Mutational analysis of a minibinder against Helicobacter OMP200

A helical tryptophan, with its broad indole ring, was the most distinctive residue of the site studied on Helicobacter OMP200. The target sequence, which may represent one domain of the protein, was paired with a 79-residue minibinder.

Target: MQEFNLEDLRTRALSLLLNPELISDSMLSWAYTESLEFCAGRKAPIYALYDFALMRLKRLLKMPFSDEDALIYENARKAIERAPLIEAPAQRFVRTRDFGL

Starting binder: SLLEELKRLEKRAPEKYKKNYAFYYTMIRDFLEESEESPEETVREILRRLRVPRRVLRNNGENIEAVEEVMKALERFLS

Co-folded model of the target and the binder:
């Protein structure tokens, strides 16, 4: 079973991003956390959690954001926002987007 | 100032960890510049948000000195 985890995010980030020397563990953990907080209380598809985190990572690196990147990010957001709520509350957030100001 | 203290932490850090401090400096500077809230409220929110990425780093066996030193600096700013 595949889970959303930091090491797999690192692997995907390295294969996607051309400049691995710029990625710090602090940056990875922050992007990972942004995805977790955005999905708070929802059973989101794992691919969407990775895509969301990767697009947040591209933003943190100040990389160019192509039309394809924007589509990936939009589809990830929609998949997460449309995911059903977890029946037992594990974490409660009002709005995760407000925390990213 | 807070940003000067964060830069001093980066300068003193071992070379292999300097980019962790640089990330926090950049992120905190950007939040302070973009936030509509007071600097104090912005720092409280950053401090709250750093707890989870700290736990993620710790649980993955990564060095947490940078995030902990940055959190201490934020706490000093609020005191």

All structures and judgments of binding reported here came from computation, and none from experiment. In the starting model, the binder's second and third helices lay against target Trp30 and its neighbours Ser26, Ser29 and Thr33. Each variant was made from, and compared with, the current lead, meaning the highest-ranked design up to that point.

1. The first variant combined K19Y, M27V and N60F. Binder Lys19 had hydrogen-bonded to the backbone of target Glu21, while binder Met27 and Asn60 touched target Trp30 and Leu6, respectively. It ranked far lower than the starting design. Val27 still met Trp30, but Tyr19 and Phe60 found no stable partners, and the binder shifted, losing hydrogen bonds from its Asn20 and Tyr24. No single mutation could be blamed.

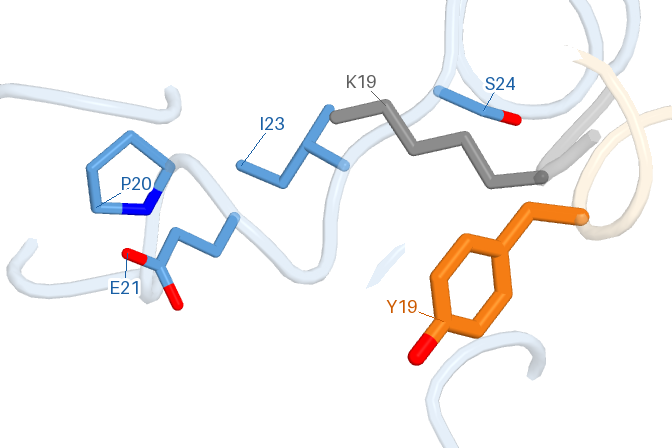
K19Y near target Glu21 and Ser24, with the old side chain gray, the new one orange and target residues blue. Dashes in these pictures mark polar contacts in a single prediction; the text counts only contacts that most of the models share.

2. N20L replaced a binder asparagine that hydrogen-bonded to target Ser26 and to the backbone of Asp25 and Ser26. The variant ranked far lower. No reliable binding arrangement was predicted, probably because leucine, although similar in size, lacks the amide needed for those bonds.

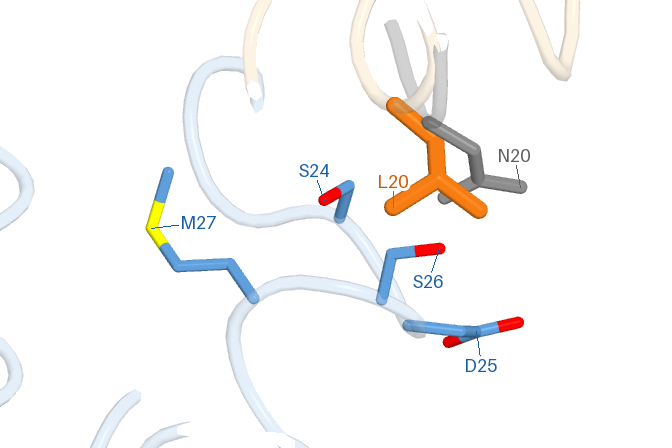
N20L laid onto the earlier design's pose, beside target Asp25 and Ser26.

3. K19V and R49F altered the binder lysine beside target Glu21 and Ser24, and an arginine that lay on target Trp30 and formed salt bridges with Glu34 and Glu37. This pair ranked far below the current lead. In a shifted pose, Val19 touched target Ser24 and Phe49 touched Trp30 and Thr33. Removing positive charges beside an acidic surface may have contributed.

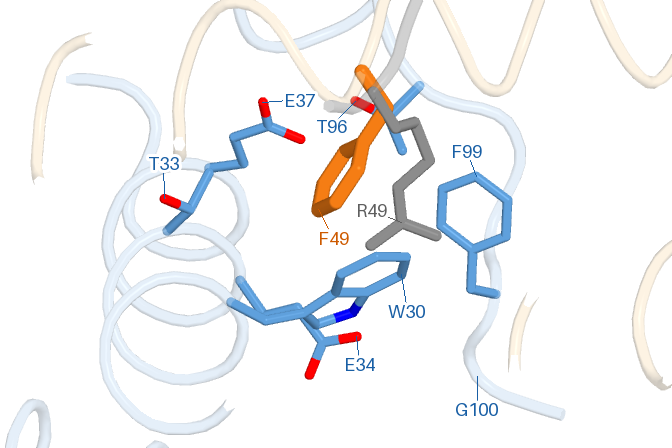
R49F with target Trp30, Thr33, Glu34 and Glu37.

4. Y24A shortened a binder tyrosine that both rested against target Ser26 and hydrogen-bonded to it. The result ranked far lower. The binder could not be placed with confidence, suggesting a need for the tyrosine's ring, its hydroxyl or both.

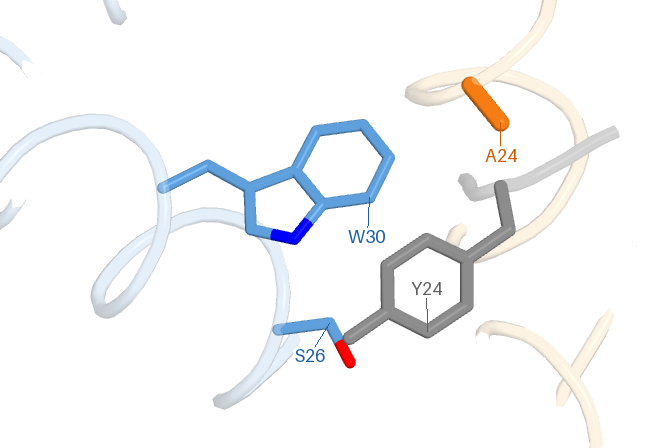
Y24A beside target Ser26 and Trp30.

5. F23D changed the binder phenylalanine nestled among target Ser26, Met27, Trp30 and Leu60. It ranked far lower, and no dependable complex emerged. Aspartate presumably left this largely nonpolar patch unfilled while bringing a charge that is costly to bury.

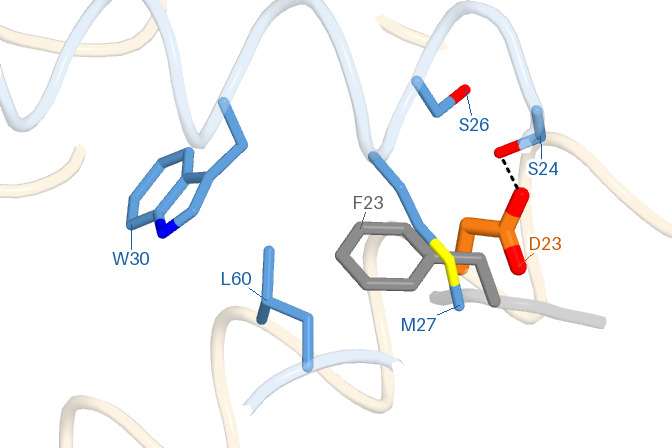
F23D among target Ser26, Met27, Trp30 and Leu60.

6. M27L and F31Y changed second-helix residues that both leaned on target Trp30. The variant ranked higher and became the current lead. Leu27 kept its contact, Tyr31 only grazed the indole, and binder Arg49 lost its salt bridge to target Glu34. Leucine may have offered a less flexible surface than methionine, but the contacts did not explain the gain or assign it to either mutation.

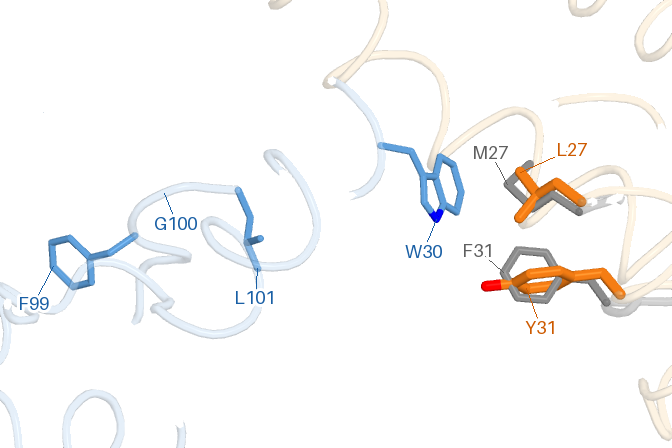
F31Y and M27L with target Trp30 and Phe99.

7. F23I was paired with V56I, altering the binder ring beside target Trp30 and Leu60 and a valine near target Leu6 and Tyr32. Together they ranked far lower. The model gave no trustworthy placement. Branched isoleucine may be a poor substitute for a flat ring at position 23, although V56I could have contributed.

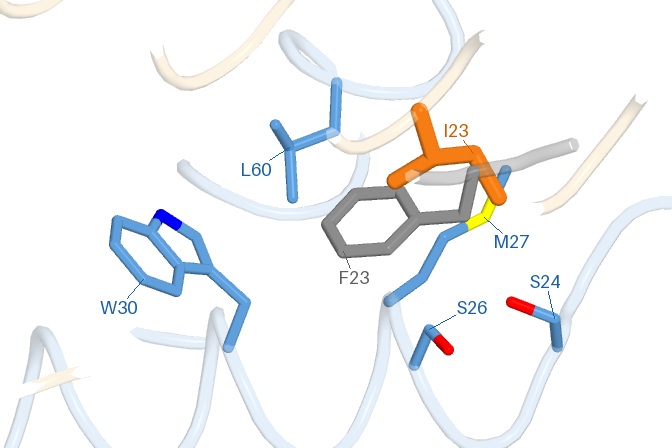
F23I with target Met27, Trp30 and Leu60.

8. K19N, Y24S and N60F came next. Binder Lys19 had bonded to the target backbone at Glu21 and Ile23, Tyr24 had bonded to target Ser26, and Asn60 had touched target Leu6. The combination ranked far lower, with no convincing pose. As with Y24A, loss of the tyrosine was a plausible cause, since serine retains a hydroxyl but lacks the reach.

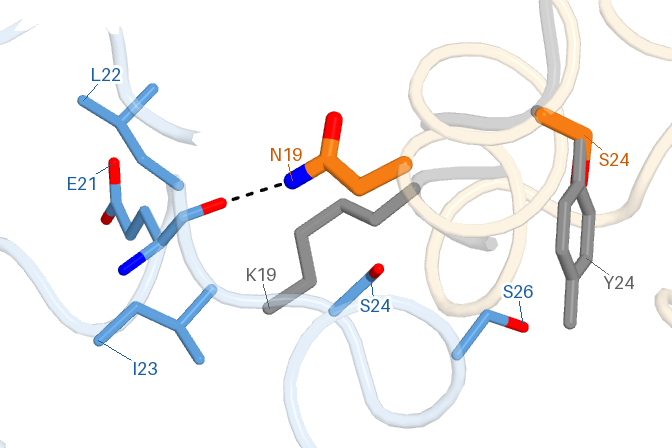
K19N and Y24S near target Glu21, Ile23 and Ser26.

9. R49K exchanged the binder arginine that lay on target Trp30 and paired with Glu37. This variant ranked higher, and the mutation was carried forward. Lys49 preserved both interactions, while the backbone of binder Pro53 gained a hydrogen bond to target Ser29. The slimmer cation may have let the third helix settle more favorably without sacrificing charge pairing.

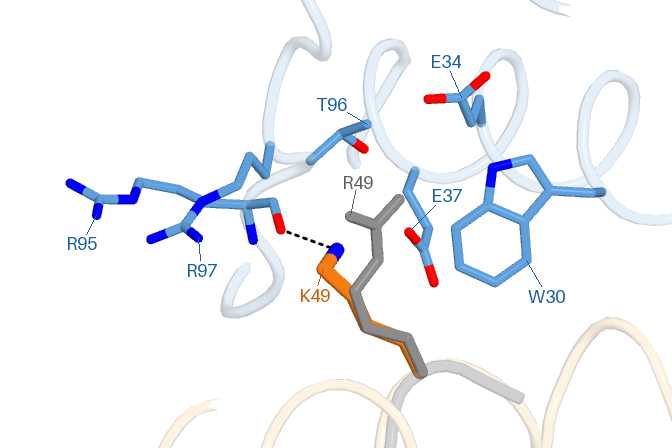
R49K beside target Trp30, Glu34 and Glu37.

10. K19L replaced a binder lysine that now bonded to the backbone of target Ile23 and touched Ile23 and Ser24. The variant ranked lower. Leu19 rested against target Leu22 and Ser24 without a hydrogen bond, suggesting that nonpolar contact did not make up for the charged amino group.

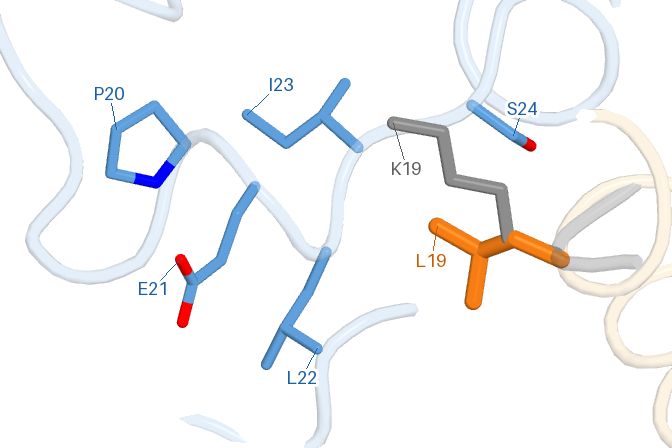
K19L near target Leu22, Ile23 and Ser24.

11. V52K, P53M and V56I altered the third helix. Binder Val52 had touched target Thr33, Pro53 had met target Ser29, Trp30 and Thr33, and Val56 had met target Leu6 and Tyr32. The set ranked below the current lead. Lys52 paired with target Glu37, but Met53 lacked the backbone bond to Ser29, and Ile56 traded Leu6 for Thr33. The larger side chains may have fitted less well together.

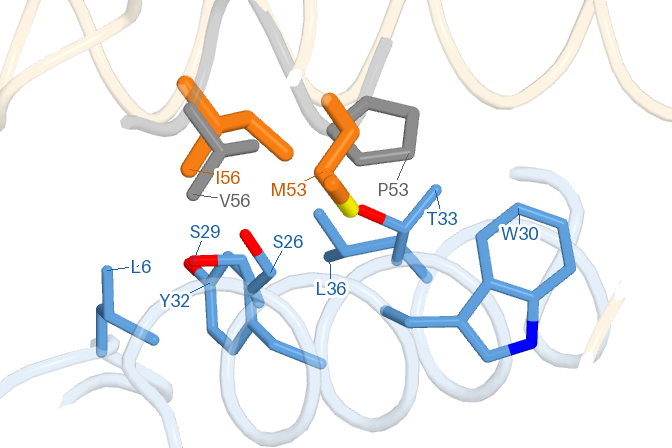
P53M and V56I with target Leu6, Ser29, Trp30 and Tyr32.

12. K19F and Y31F changed the binder lysine bonded to target Ile23 and the tyrosine now resting on target Trp30. A far lower ranking followed. Phe19 touched target Glu21 with no hydrogen bond, while Phe31 stayed on Trp30. The loss of lysine echoed K19L, although removing the tyrosine hydroxyl might have added to the cost.

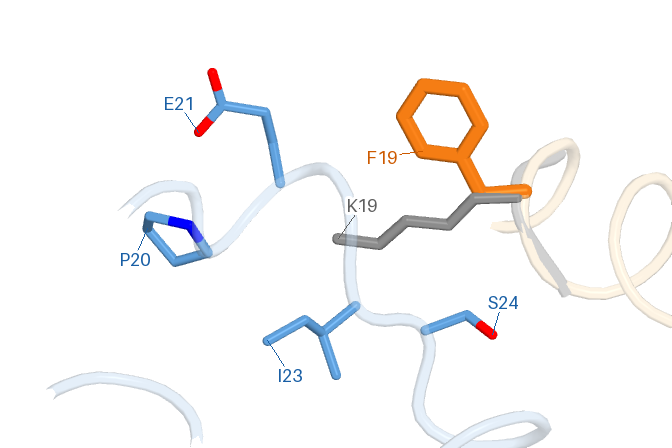
K19F near target Glu21, Ile23 and Ser24.

13. L27W, E34M and L57Y were introduced together. Binder Leu27 had contacted target Trp30, Leu57 had contacted target Asp25 and Ser29, and binder Glu34 had no regular partner. The variant ranked far lower. Its position on the target was uncertain, perhaps because bulky aromatic rings crowded spaces that had accommodated leucine.

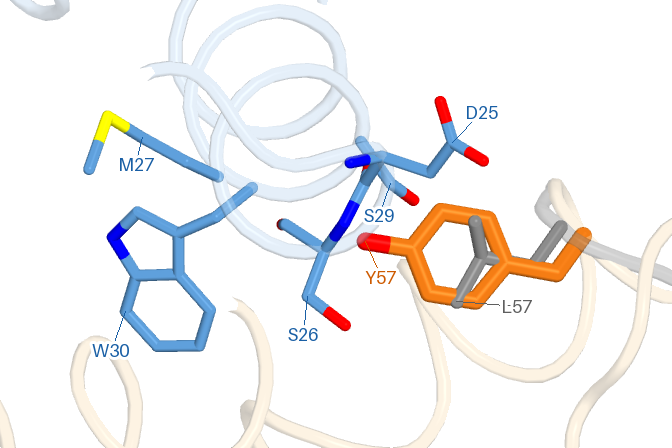
L57Y laid onto the earlier design's pose, near target Asp25 and Ser29.

14. Y31A, V52A and P53V changed binder residues lying along target Ser29, Trp30 and Thr33. The variant ranked about level with the current lead and was not retained. Ala31 lost contact, Ala52 only brushed the target, and Val53 touched target Ser29 and Trp30 without the backbone bond. New salt bridges, from binder Arg48 to target Glu37 and Lys49 to target Glu34, may have offset these losses.

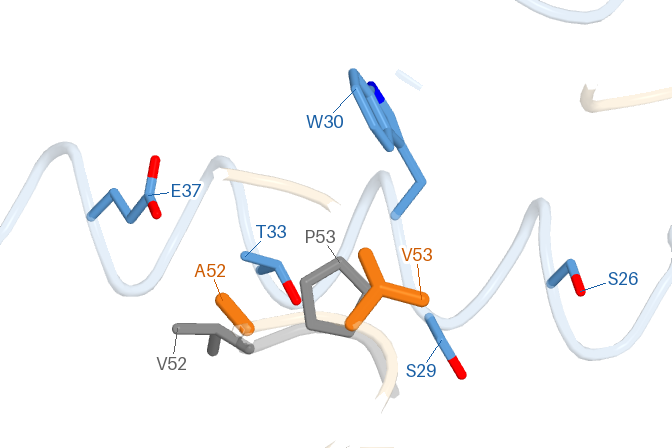
P53V and V52A beside target Ser29, Trp30 and Thr33.

15. L50V, V52K and E62Q affected binder contacts with target Trp30, Thr33 and Arg10, respectively. The ranking was essentially unchanged, so the current lead stood. Val50 and Lys52 kept their predecessors' partners, and Gln62 still touched target Asp25. Neutralizing position 62 removed both a salt bridge to Arg10 and a like-charge approach to Asp25, effects that may have cancelled.

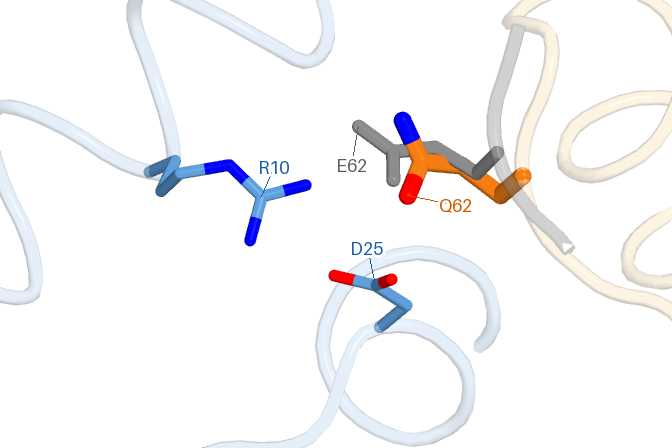
E62Q with target Arg10 and Asp25.

16. Y24L replaced the binder tyrosine hydrogen-bonded to target Ser26. It ranked far lower. Leu24 still touched the serine but could not bond to it, and binder Lys19 and Asn20 lost hydrogen bonds to target Ile23 and Ser24. Taken with the alanine and serine variants, this suggested that the position needed both length and a polar tip.

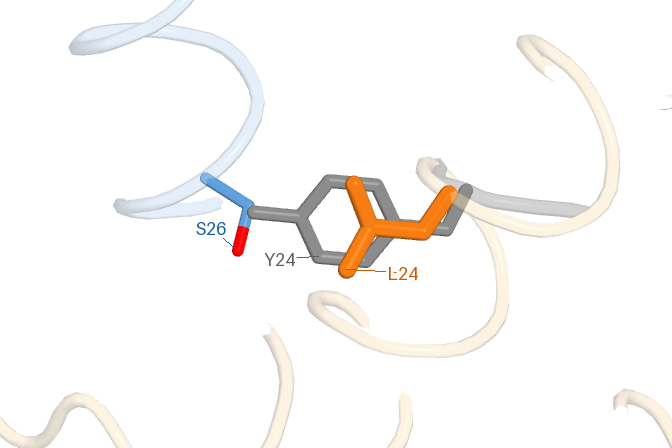
Y24L beside target Ser26.

17. E45V and L57V changed a binder glutamate with no lasting target contact and the leucine against target Asp25 and Ser29. The pair ranked far below the current lead. Val45 remained out of contact, Val57 scarcely reached Ser29, and the binder moved, losing hydrogen bonds from its Lys19 and Asn20. Shorter reach at position 57, or valine's poor helix propensity at either site, may have been responsible.

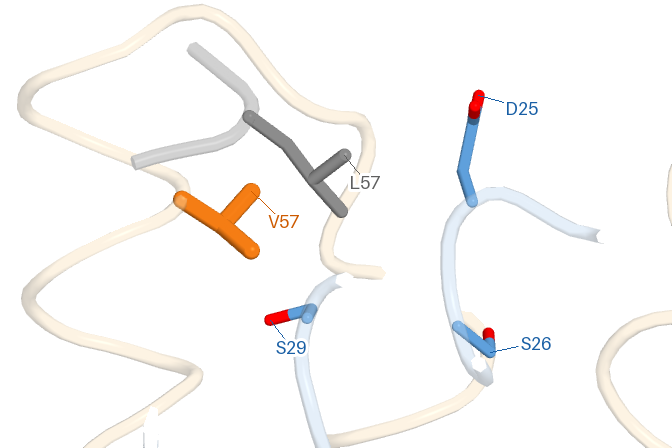
L57V with target Asp25, Ser26 and Ser29.

18. P53A, E62K and V67A were combined. Binder Pro53 had lain against target Ser29, Trp30 and Thr33, Glu62 had paired with target Arg10 close to Asp25, and Val67 had no consistent contact. The variant ranked higher and became the current lead. Ala53 kept only the backbone bond to Ser29, while Lys62 paired with target Glu7 and touched Asp25, despite the nearby positive Arg10. Binder Arg48 and Lys49 gained bridges to target Glu37 and Glu34, and Lys19 lost its contacts. Better charge matching was a plausible explanation, though no mutation was tested alone.

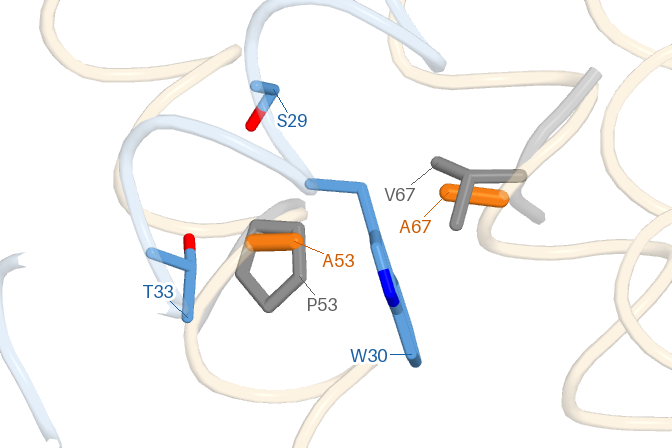
P53A and V67A, shown with target Ser29, Trp30 and Thr33.

19. F23I and K62E altered the binder ring among target Ser26, Met27, Trp30 and Leu60, and the lysine paired with target Glu7. This variant ranked far lower. Binder Ile23 no longer reached Trp30, and Glu62 sat near the like-charged target Asp25 without a salt bridge. Because earlier leads had tolerated Glu62, and every replacement of Phe23 had fared badly, losing the ring was the likelier cause.

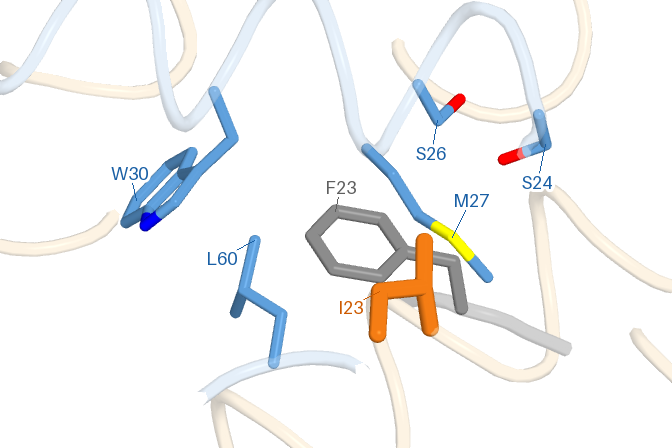
F23I among target Ser26, Met27, Trp30 and Leu60.

The best design overall was variant 18, which carried M27L, F31Y, R49K, P53A, E62K and V67A. It ranked far higher than the starting binder, and its interface was predicted with confidence.

Final binder: SLLEELKRLEKRAPEKYKKNYAFYYTLIRDYLEESEESPEETVREILRKLRVARRVLRNNGKNIEAAEEVMKALERFLS

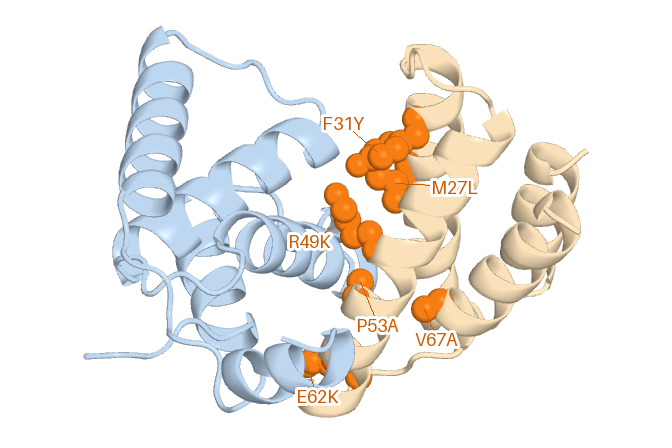
The whole final complex, with the target pale blue, the binder pale orange and side chains that differ from the start as orange spheres.

The predictions favored a binder that engaged target Ser26 with hydrogen bonds and surrounded target Trp30 with nonpolar side chains. The clearest preferences were the amide of binder Asn20, the ring of Phe23 and the long, hydroxyl-tipped Tyr24. Binder Leu27 and Leu50 completed the packing around the indole, while Val56 and Leu57 extended the interface toward target Leu6, Tyr32 and Ser29.

Around this core, the predictions favored complementary charge: binder Arg48 and Lys49 facing target Glu37 and Glu34, binder Lys62 facing target Glu7, and the untested binder Asp30 facing target Lys62. Lysine outranked arginine at position 49. Binder positions 31, 50, 52 and 53 accepted smaller side chains, at least in combination. Lys19 appeared worth keeping, since every variant replacing it ranked lower, although it made no steady contact in the final model. For predicted binding, the changes to avoid were aliphatic residues at binder positions 20 and 24, loss of the ring at 23 and, less certainly, bulky aromatics at 27 and 57 or a shorter side chain at 57.